# Fitting a nanobody to YoeB, substitution by substitution

This site on the bacterial endoribonuclease YoeB posed a mixed chemical problem. Hydrophobic side chains on its strands and loops lay among charged residues, so a binder had to cover the greasy surface without leaving polar groups buried and unpaired.

The target sequence was: MSWKIILSKQAAKDAKKIASAGLKPKVQKLLGILQENPYQPPYEKLVGDLKDYYSRRINIQHRLVYQVLESERMIKILRMWSHYE

The starting nanobody (VHH) was: QWQLVESGGGLVQAGGSLRLSCTASGRTPILLGVGWYRQTAGNEREWVAYILIDDKTKYADSVKGRFTISRDNAKNTVYLQMNSLKPEDTAVYYCAAVNNGRRFSAKPGSYDSWGQGTPVTVSS

Computed backbone of the complex, before any changes:
Amino acid sequence: MSWKIILSKQAAKDAKKIASAGLKPKVQKLLGILQENPYQPPYEKLVGDLKDYYSRRINIQHRLVYQVLESERMIKILRMWSHYE
Amino acid sequence: QWQLVESGGGLVQAGGSLRLSCTASGRTPILLGVGWYRQTAGNEREWVAYILIDDKTKYADSVKGRFTISRDNAKNTVYLQMNSLKPEDTAVYYCAAVNNGRRFSAKPGSYDSWGQGTPVTVSS
Repeated sequence: MSWKIILSKQAAKDAKKIASAGLKPKVQKLLGILQENPYQPPYEKLVGDLKDYYSRRINIQHRLVYQVLESERMIKILRMWSHYE
Repeated sequence: QWQLVESGGGLVQAGGSLRLSCTASGRTPILLGVGWYRQTAGNEREWVAYILIDDKTKYADSVKGRFTISRDNAKNTVYLQMNSLKPEDTAVYYCAAVNNGRRFSAKPGSYDSWGQGTPVTVSS
């Protein structure tokens, strides 16, 4: 049983940057994992006011931030690009 | 590196309006949330409002209906529109962000980075 993946408007813009950086295969692998089981480790589950939000590393510099919508069986990708290093 | 910089503070008469800006510059990471706080002399910082990575917002009771938080991702800027200002809104306003924390809340300890502050004075 698989989960439906949707991208926010900002995540779609981020995906273009990811592709230009040569990271598309890594992101596609992570999305495949999410479609099968969004709770398969490793991941960070966020807490407090972000309790439905999750983060996974794409590499040492980039993260995939997403929301798991249990009732709709959907995963909403919020961001995937970061320049914190 | 990266930093948060507030702007838009100043002196305004009671009943007036100001718009504060919080701009992230440099090699900015993904911001999980951005909040506004204010502080008067001798007191702890008071939470005002926050906006989450998905644009969900929350406000302190003291500012509901008067203040609006919003975000422009193209400019890496979060705004606080302050309307119907009162003398008790006088404070130094700070923005703060979470980029690496696992927890986001209205408490100051949950934020990874803070701006320098922008003073707001509301005269009667």

All structures and binding changes here were computed, and none was confirmed by measurement. Numbering is sequential along each chain and follows no antibody scheme. Each mutant was built on the best nanobody so far, called the reference, and compared with it.

## 1. P29V and I53M

The P29V/I53M mutant's predicted grip on the target was far looser than before. In the nanobody, CDR1 Pro29 had grazed target Ser82 and Tyr84, while CDR2 Ile53 had rested against target Tyr53, Val65 and Arg79. The mutant could not be placed reliably, so neither substitution could be singled out.

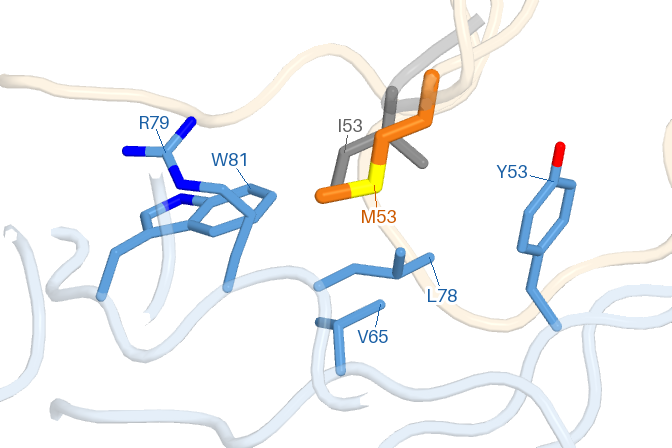
I53M is shown near target Tyr53, Val65 and Arg79, with the old side chain gray, the new one orange and target residues blue. Dashes in these pictures mark polar contacts in a single prediction; the text counts only contacts that most of the models share.

## 2. Y50W and S105L

In the model, Y50W with S105L seemed favorable to binding, and this mutant became the reference. In CDR2, Trp50 still lay against target Asp49 but lacked the tyrosine's hydrogen bond. In CDR3, Leu105 made a backbone hydrogen bond with that aspartate, which serine had only brushed.

Nearby, binder Leu52 reached target Tyr53, and binder Asp54 gained a hydrogen bond to target Gln67. Binder Phe104 traded its contacts with target Asp49 and Leu50 for Gly48. The benefit may have come from this broader resettling.

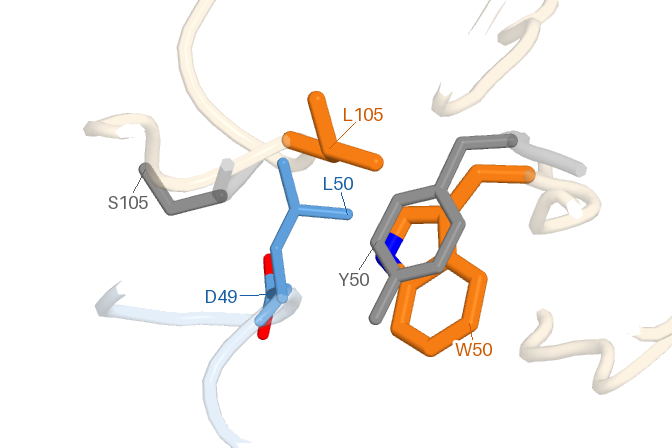
Y50W and S105L are shown beside target Asp49 and Leu50.

## 3. W50N and D54Y

Judged against the reference, the W50N/D54Y mutant's computed hold was far looser. Binder Trp50 had leaned on target Asp49, and binder Asp54, also in CDR2, had hydrogen-bonded to target Tyr53 and Gln67. Shrinking one and enlarging the other plausibly disturbed both patches, but no dependable structure emerged.

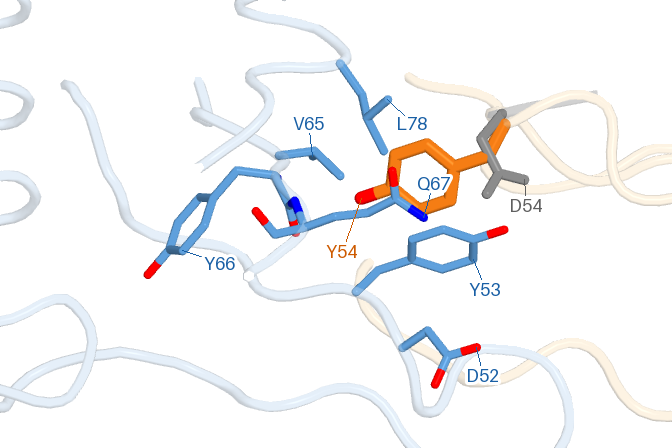
D54Y is overlaid on the earlier design's pose, near target Tyr53, Gln67 and Leu78.

## 4. I53E and F104D

Against the reference, I53E with F104D likely lost on predicted binding, by a wide margin. Binder Glu53 gained a backbone hydrogen bond with target Tyr53 but gave up isoleucine's contacts with target Val65 and Leu78. In CDR3, Asp104 replaced a ring lying on target Gly48 with a negative charge near target Asp49. Lost hydrophobic contact and charge repulsion could both have contributed.

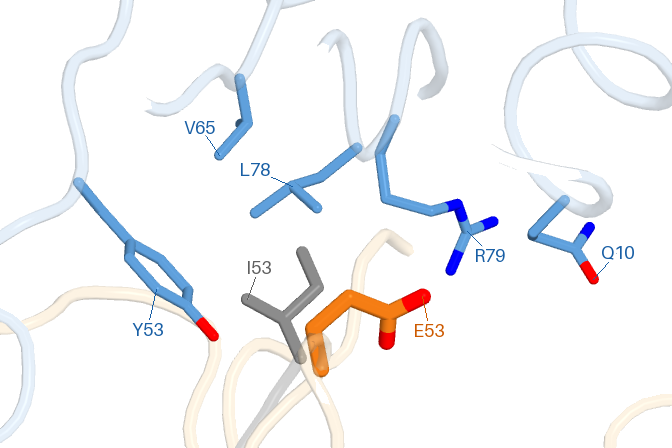
I53E is shown among target Tyr53, Val65, Leu78 and Arg79.

## 5. T28E and I53L

The T28E/I53L mutant's modelled grip was much looser than the reference's. Binder Glu28 hydrogen-bonded to target Trp81, which threonine had only skimmed, and paired backbones with target His83. Binder Leu53 kept isoleucine's partners and added a backbone hydrogen bond with target Tyr53. Although binder Ile30 lost its backbone bond to target Ser82, the contacts did not explain so large a drop.

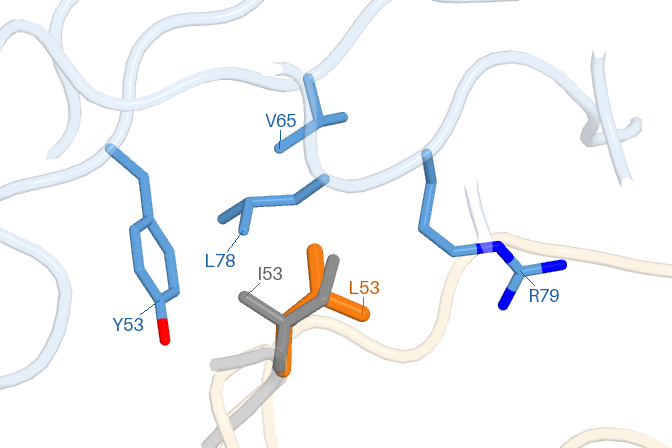
I53L is shown against target Tyr53, Val65, Leu78 and Arg79.

## 6. R103S and L105D

Placed in the reference, R103S and L105D seemed strongly unfavorable to predicted binding. Both original CDR3 residues had made backbone hydrogen bonds with target Asp49. Another carboxylate beside that aspartate may have been repelled, though there was no trustworthy complex to inspect.

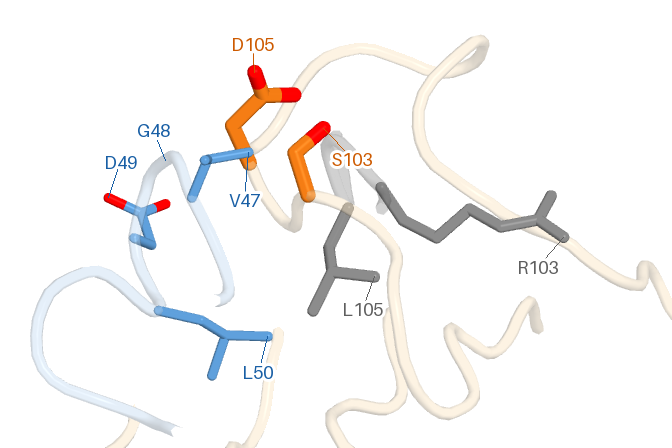
R103S and L105D are shown along target Val47 to Leu50.

## 7. L52Y and D54R

Compared with the reference, the L52Y/D54R mutant's expected hold was far looser. Binder Leu52 had nestled against target Leu50 and Tyr53, while binder Asp54 had bonded to target Tyr53 and Gln67. The added bulk or the reversed charge may not have fitted there, but the mutant's placement was too uncertain to tell.

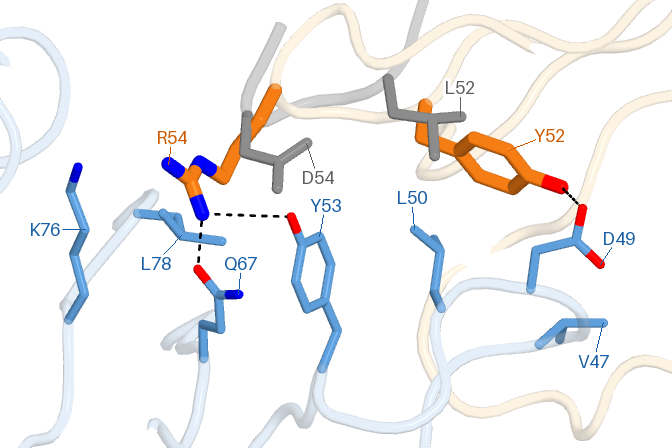
L52Y and D54R are shown near target Leu50, Tyr53 and Gln67.

## 8. I53W and G101Y

I53W with G101Y likely lost heavily to the reference on computed binding. Binder Ile53 had covered target Tyr53, Val65, Leu78 and Arg79, and CDR3 Gly101 had passed close to target Leu46 and Val47. Large rings could have crowded either spot, and no convincing bound arrangement was found.

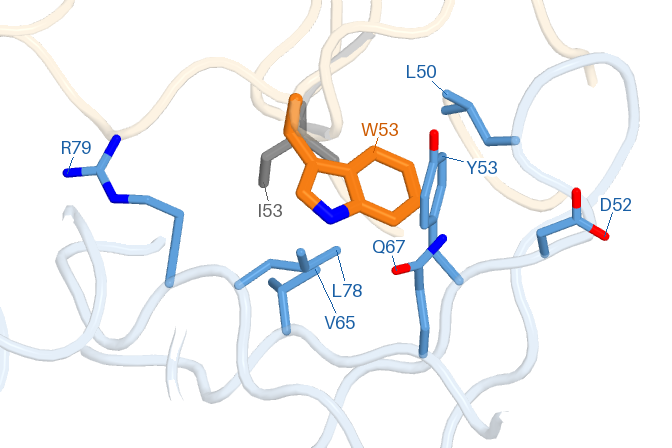
I53W is overlaid on the earlier design's pose, among target Tyr53, Val65, Leu78 and Arg79.

## 9. R103G

The R103G mutant's predicted grip was tighter than before, making it the new reference. Binder Gly103 kept arginine's backbone-to-backbone hydrogen bond with target Asp49, so the contacts alone did not explain the gain. That bond needed no side chain, and glycine perhaps let CDR3 follow the target loop with less strain.

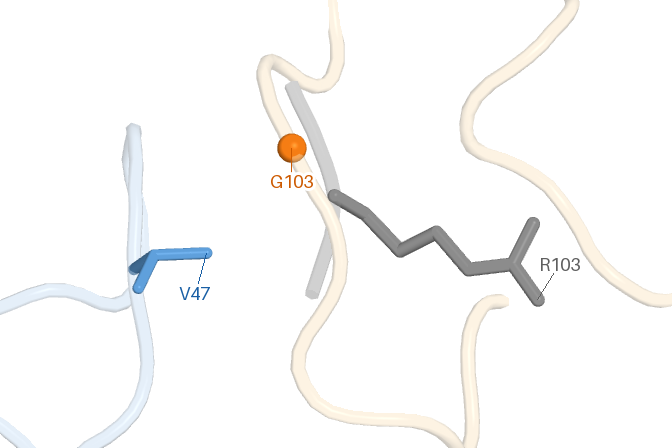
R103G is shown beside target Val47.

## 10. K56M and F104R

K56M with F104R seemed unfavorable to binding in the model. Binder Lys56 had lightly touched target Asp52 and Tyr53, and methionine found no lasting partner. Binder Arg104 only grazed target Asp49, whereas phenylalanine had covered both it and Gly48. An opposite charge apparently did not make up for the lost contacts.

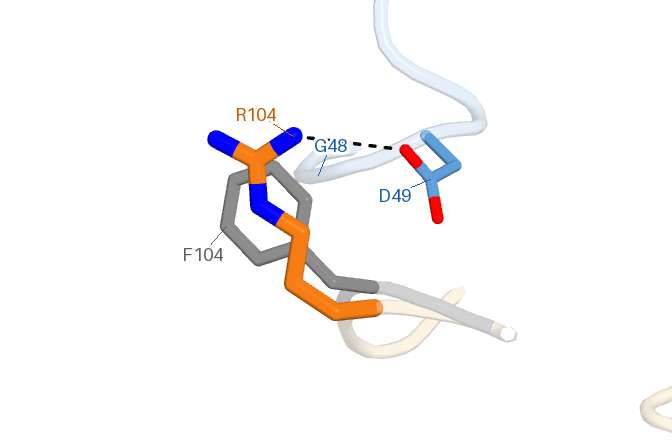
F104R is shown beside target Gly48 and Asp49.

## 11. P29I

Judged against the reference, the P29I mutant's computed hold was far looser. Binder Ile29 met target Tyr84 as proline had, but binder Ile30 and Ile53 both lost target Val65, and binder Leu32 lost target Leu46. Proline's rigid ring may have set CDR1 in a shape that seated these residues, which would also fit the earlier mutant containing P29V.

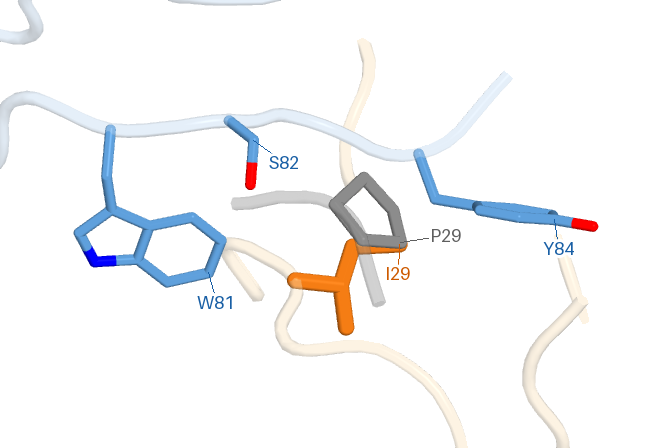
P29I is shown near target Trp81, Ser82 and Tyr84.

## 12. I53V and G101H

Against the reference, I53V with G101H likely lost on predicted binding. Binder Val53, a carbon smaller than isoleucine, no longer reached target Val65. Binder His101 touched target Leu46 but lacked glycine's backbone pairing with target Val47. Either loss could have mattered.

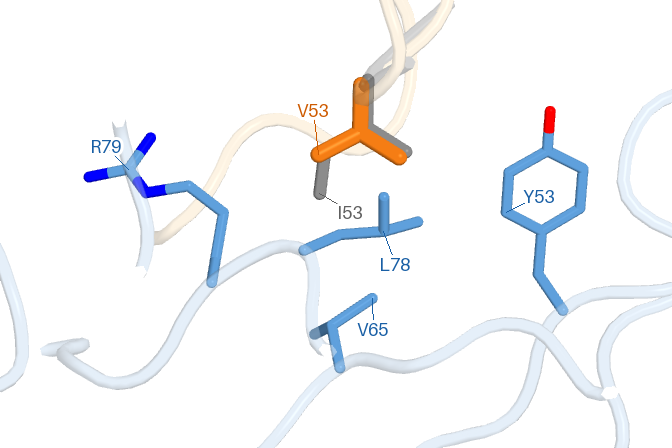
I53V is shown among target Tyr53, Val65, Leu78 and Arg79.

## 13. D54T and F104L

The D54T/F104L mutant's modelled grip was much looser than before. Binder Thr54 kept the hydrogen bond to target Tyr53 but not the one to Gln67, suggesting that a carboxylate bridged them better. Binder Leu104 also lost the ring's contact with target Gly48 and scarcely reached Asp49, so the cause remained ambiguous.

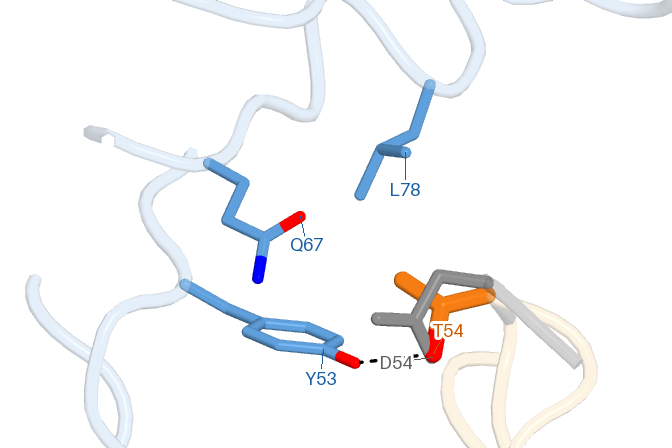
D54T is shown near target Tyr53, Gln67 and Leu78.

## 14. W50N and L105W

Placed in the reference, W50N and L105W seemed highly unfavorable to computed binding. Binder Asn50 lost tryptophan's contact with target Asp49. Binder Trp105 settled on target Gly48, and the backbone hydrogen bonds from binder positions 103 and 105 to Asp49 disappeared. Releasing that aspartate from both CDR2 and CDR3 was a plausible cause.

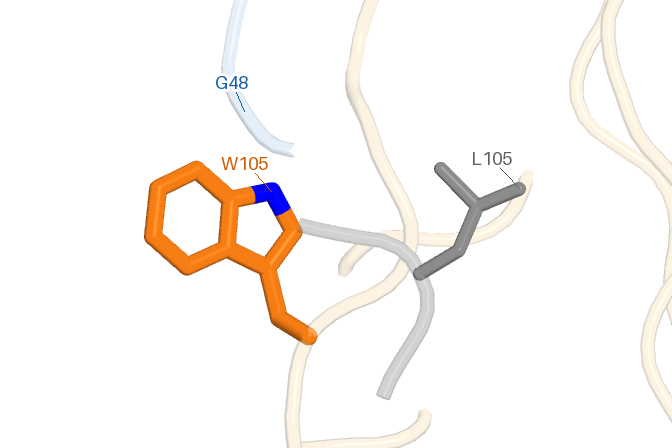
L105W is shown beside target Gly48, with the old binder overlaid on the new pose.

## 15. T28F and F104H

Compared with the reference, the T28F/F104H mutant's predicted hold was firmer, and both substitutions were carried forward. Binder Thr28 had only brushed target Tyr84, whereas Phe28 lay against target His83 and paired with its backbone. Binder His104 kept a ring on target Gly48 but no longer covered Asp49.

Binder Ile30 also gained target Met80, and binder Leu52 gained target Leu50. Broader CDR1 contact may have helped, although neither substitution was tested alone.

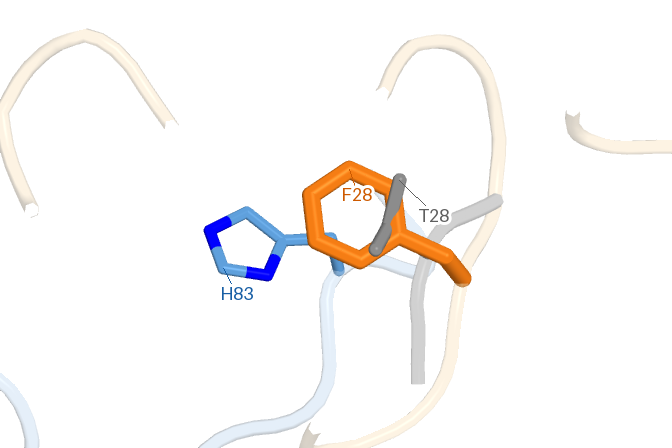
T28F is shown beside target His83.

## 16. G26Y and L105K

G26Y with L105K likely lost badly to the reference on modelled binding. CDR1 Gly26 had just reached target His83, and binder Leu105 had made a backbone hydrogen bond with target Asp49. Lysine might have paired with that aspartate, but without a credible complex the drop went unexplained.

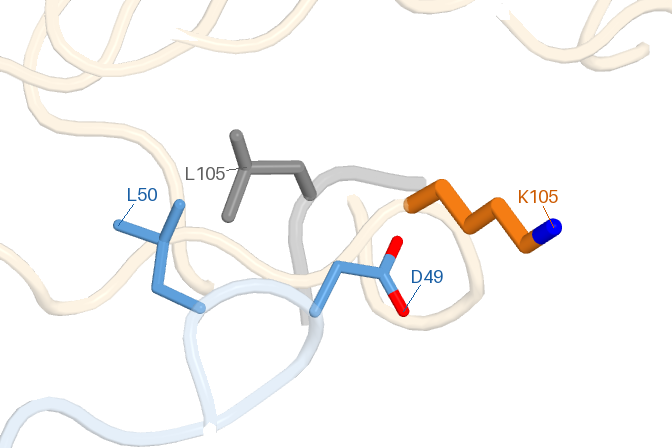
L105K is shown near target Asp49 and Leu50.

## What the predictions favored

The best design was mutant 15, which carried T28F, Y50W, R103G, F104H and S105L. It was predicted to bind far better than the start, with a confidently modelled interface.

Its sequence was: QWQLVESGGGLVQAGGSLRLSCTASGRFPILLGVGWYRQTAGNEREWVAWILIDDKTKYADSVKGRFTISRDNAKNTVYLQMNSLKPEDTAVYYCAAVNNGRGHLAKPGSYDSWGQGTPVTVSS

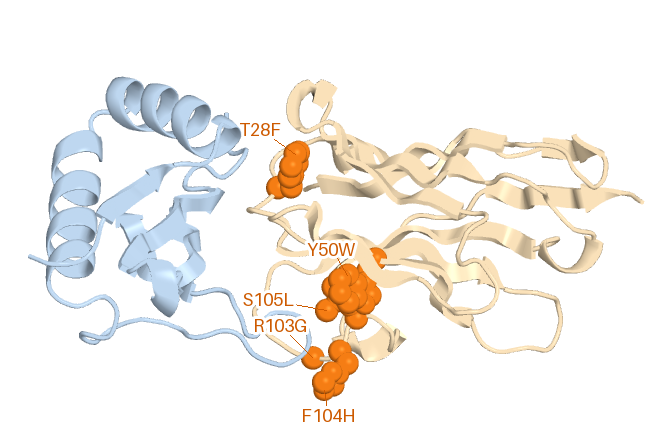
The final complex is shown with the target pale blue, the binder pale orange and side chains that differ from the start as orange spheres.

The predictions favored a core of medium-sized aliphatic side chains. Binder Ile30, Leu32, Leu52 and Ile53 together covered target Leu46, Leu50, Tyr53, Val65, Leu78 and Trp81. Beside them, binder Asp54 bridged target Tyr53 and Gln67. Every mutant that altered binder position 53 or 54 fared worse, though each also carried a second substitution.

Along target Val47 to Asp49, the preferred design used backbone hydrogen bonds involving binder Gly101, Gly103 and Leu105, flanked by rings at binder positions 50 and 104. In CDR1, it kept Pro29 and set Phe28 against target His83.

The models argued against replacing that proline and, less directly, against acidic residues near target Asp49, bulky residues at binder positions 52 to 54, and a small polar side chain at binder position 50.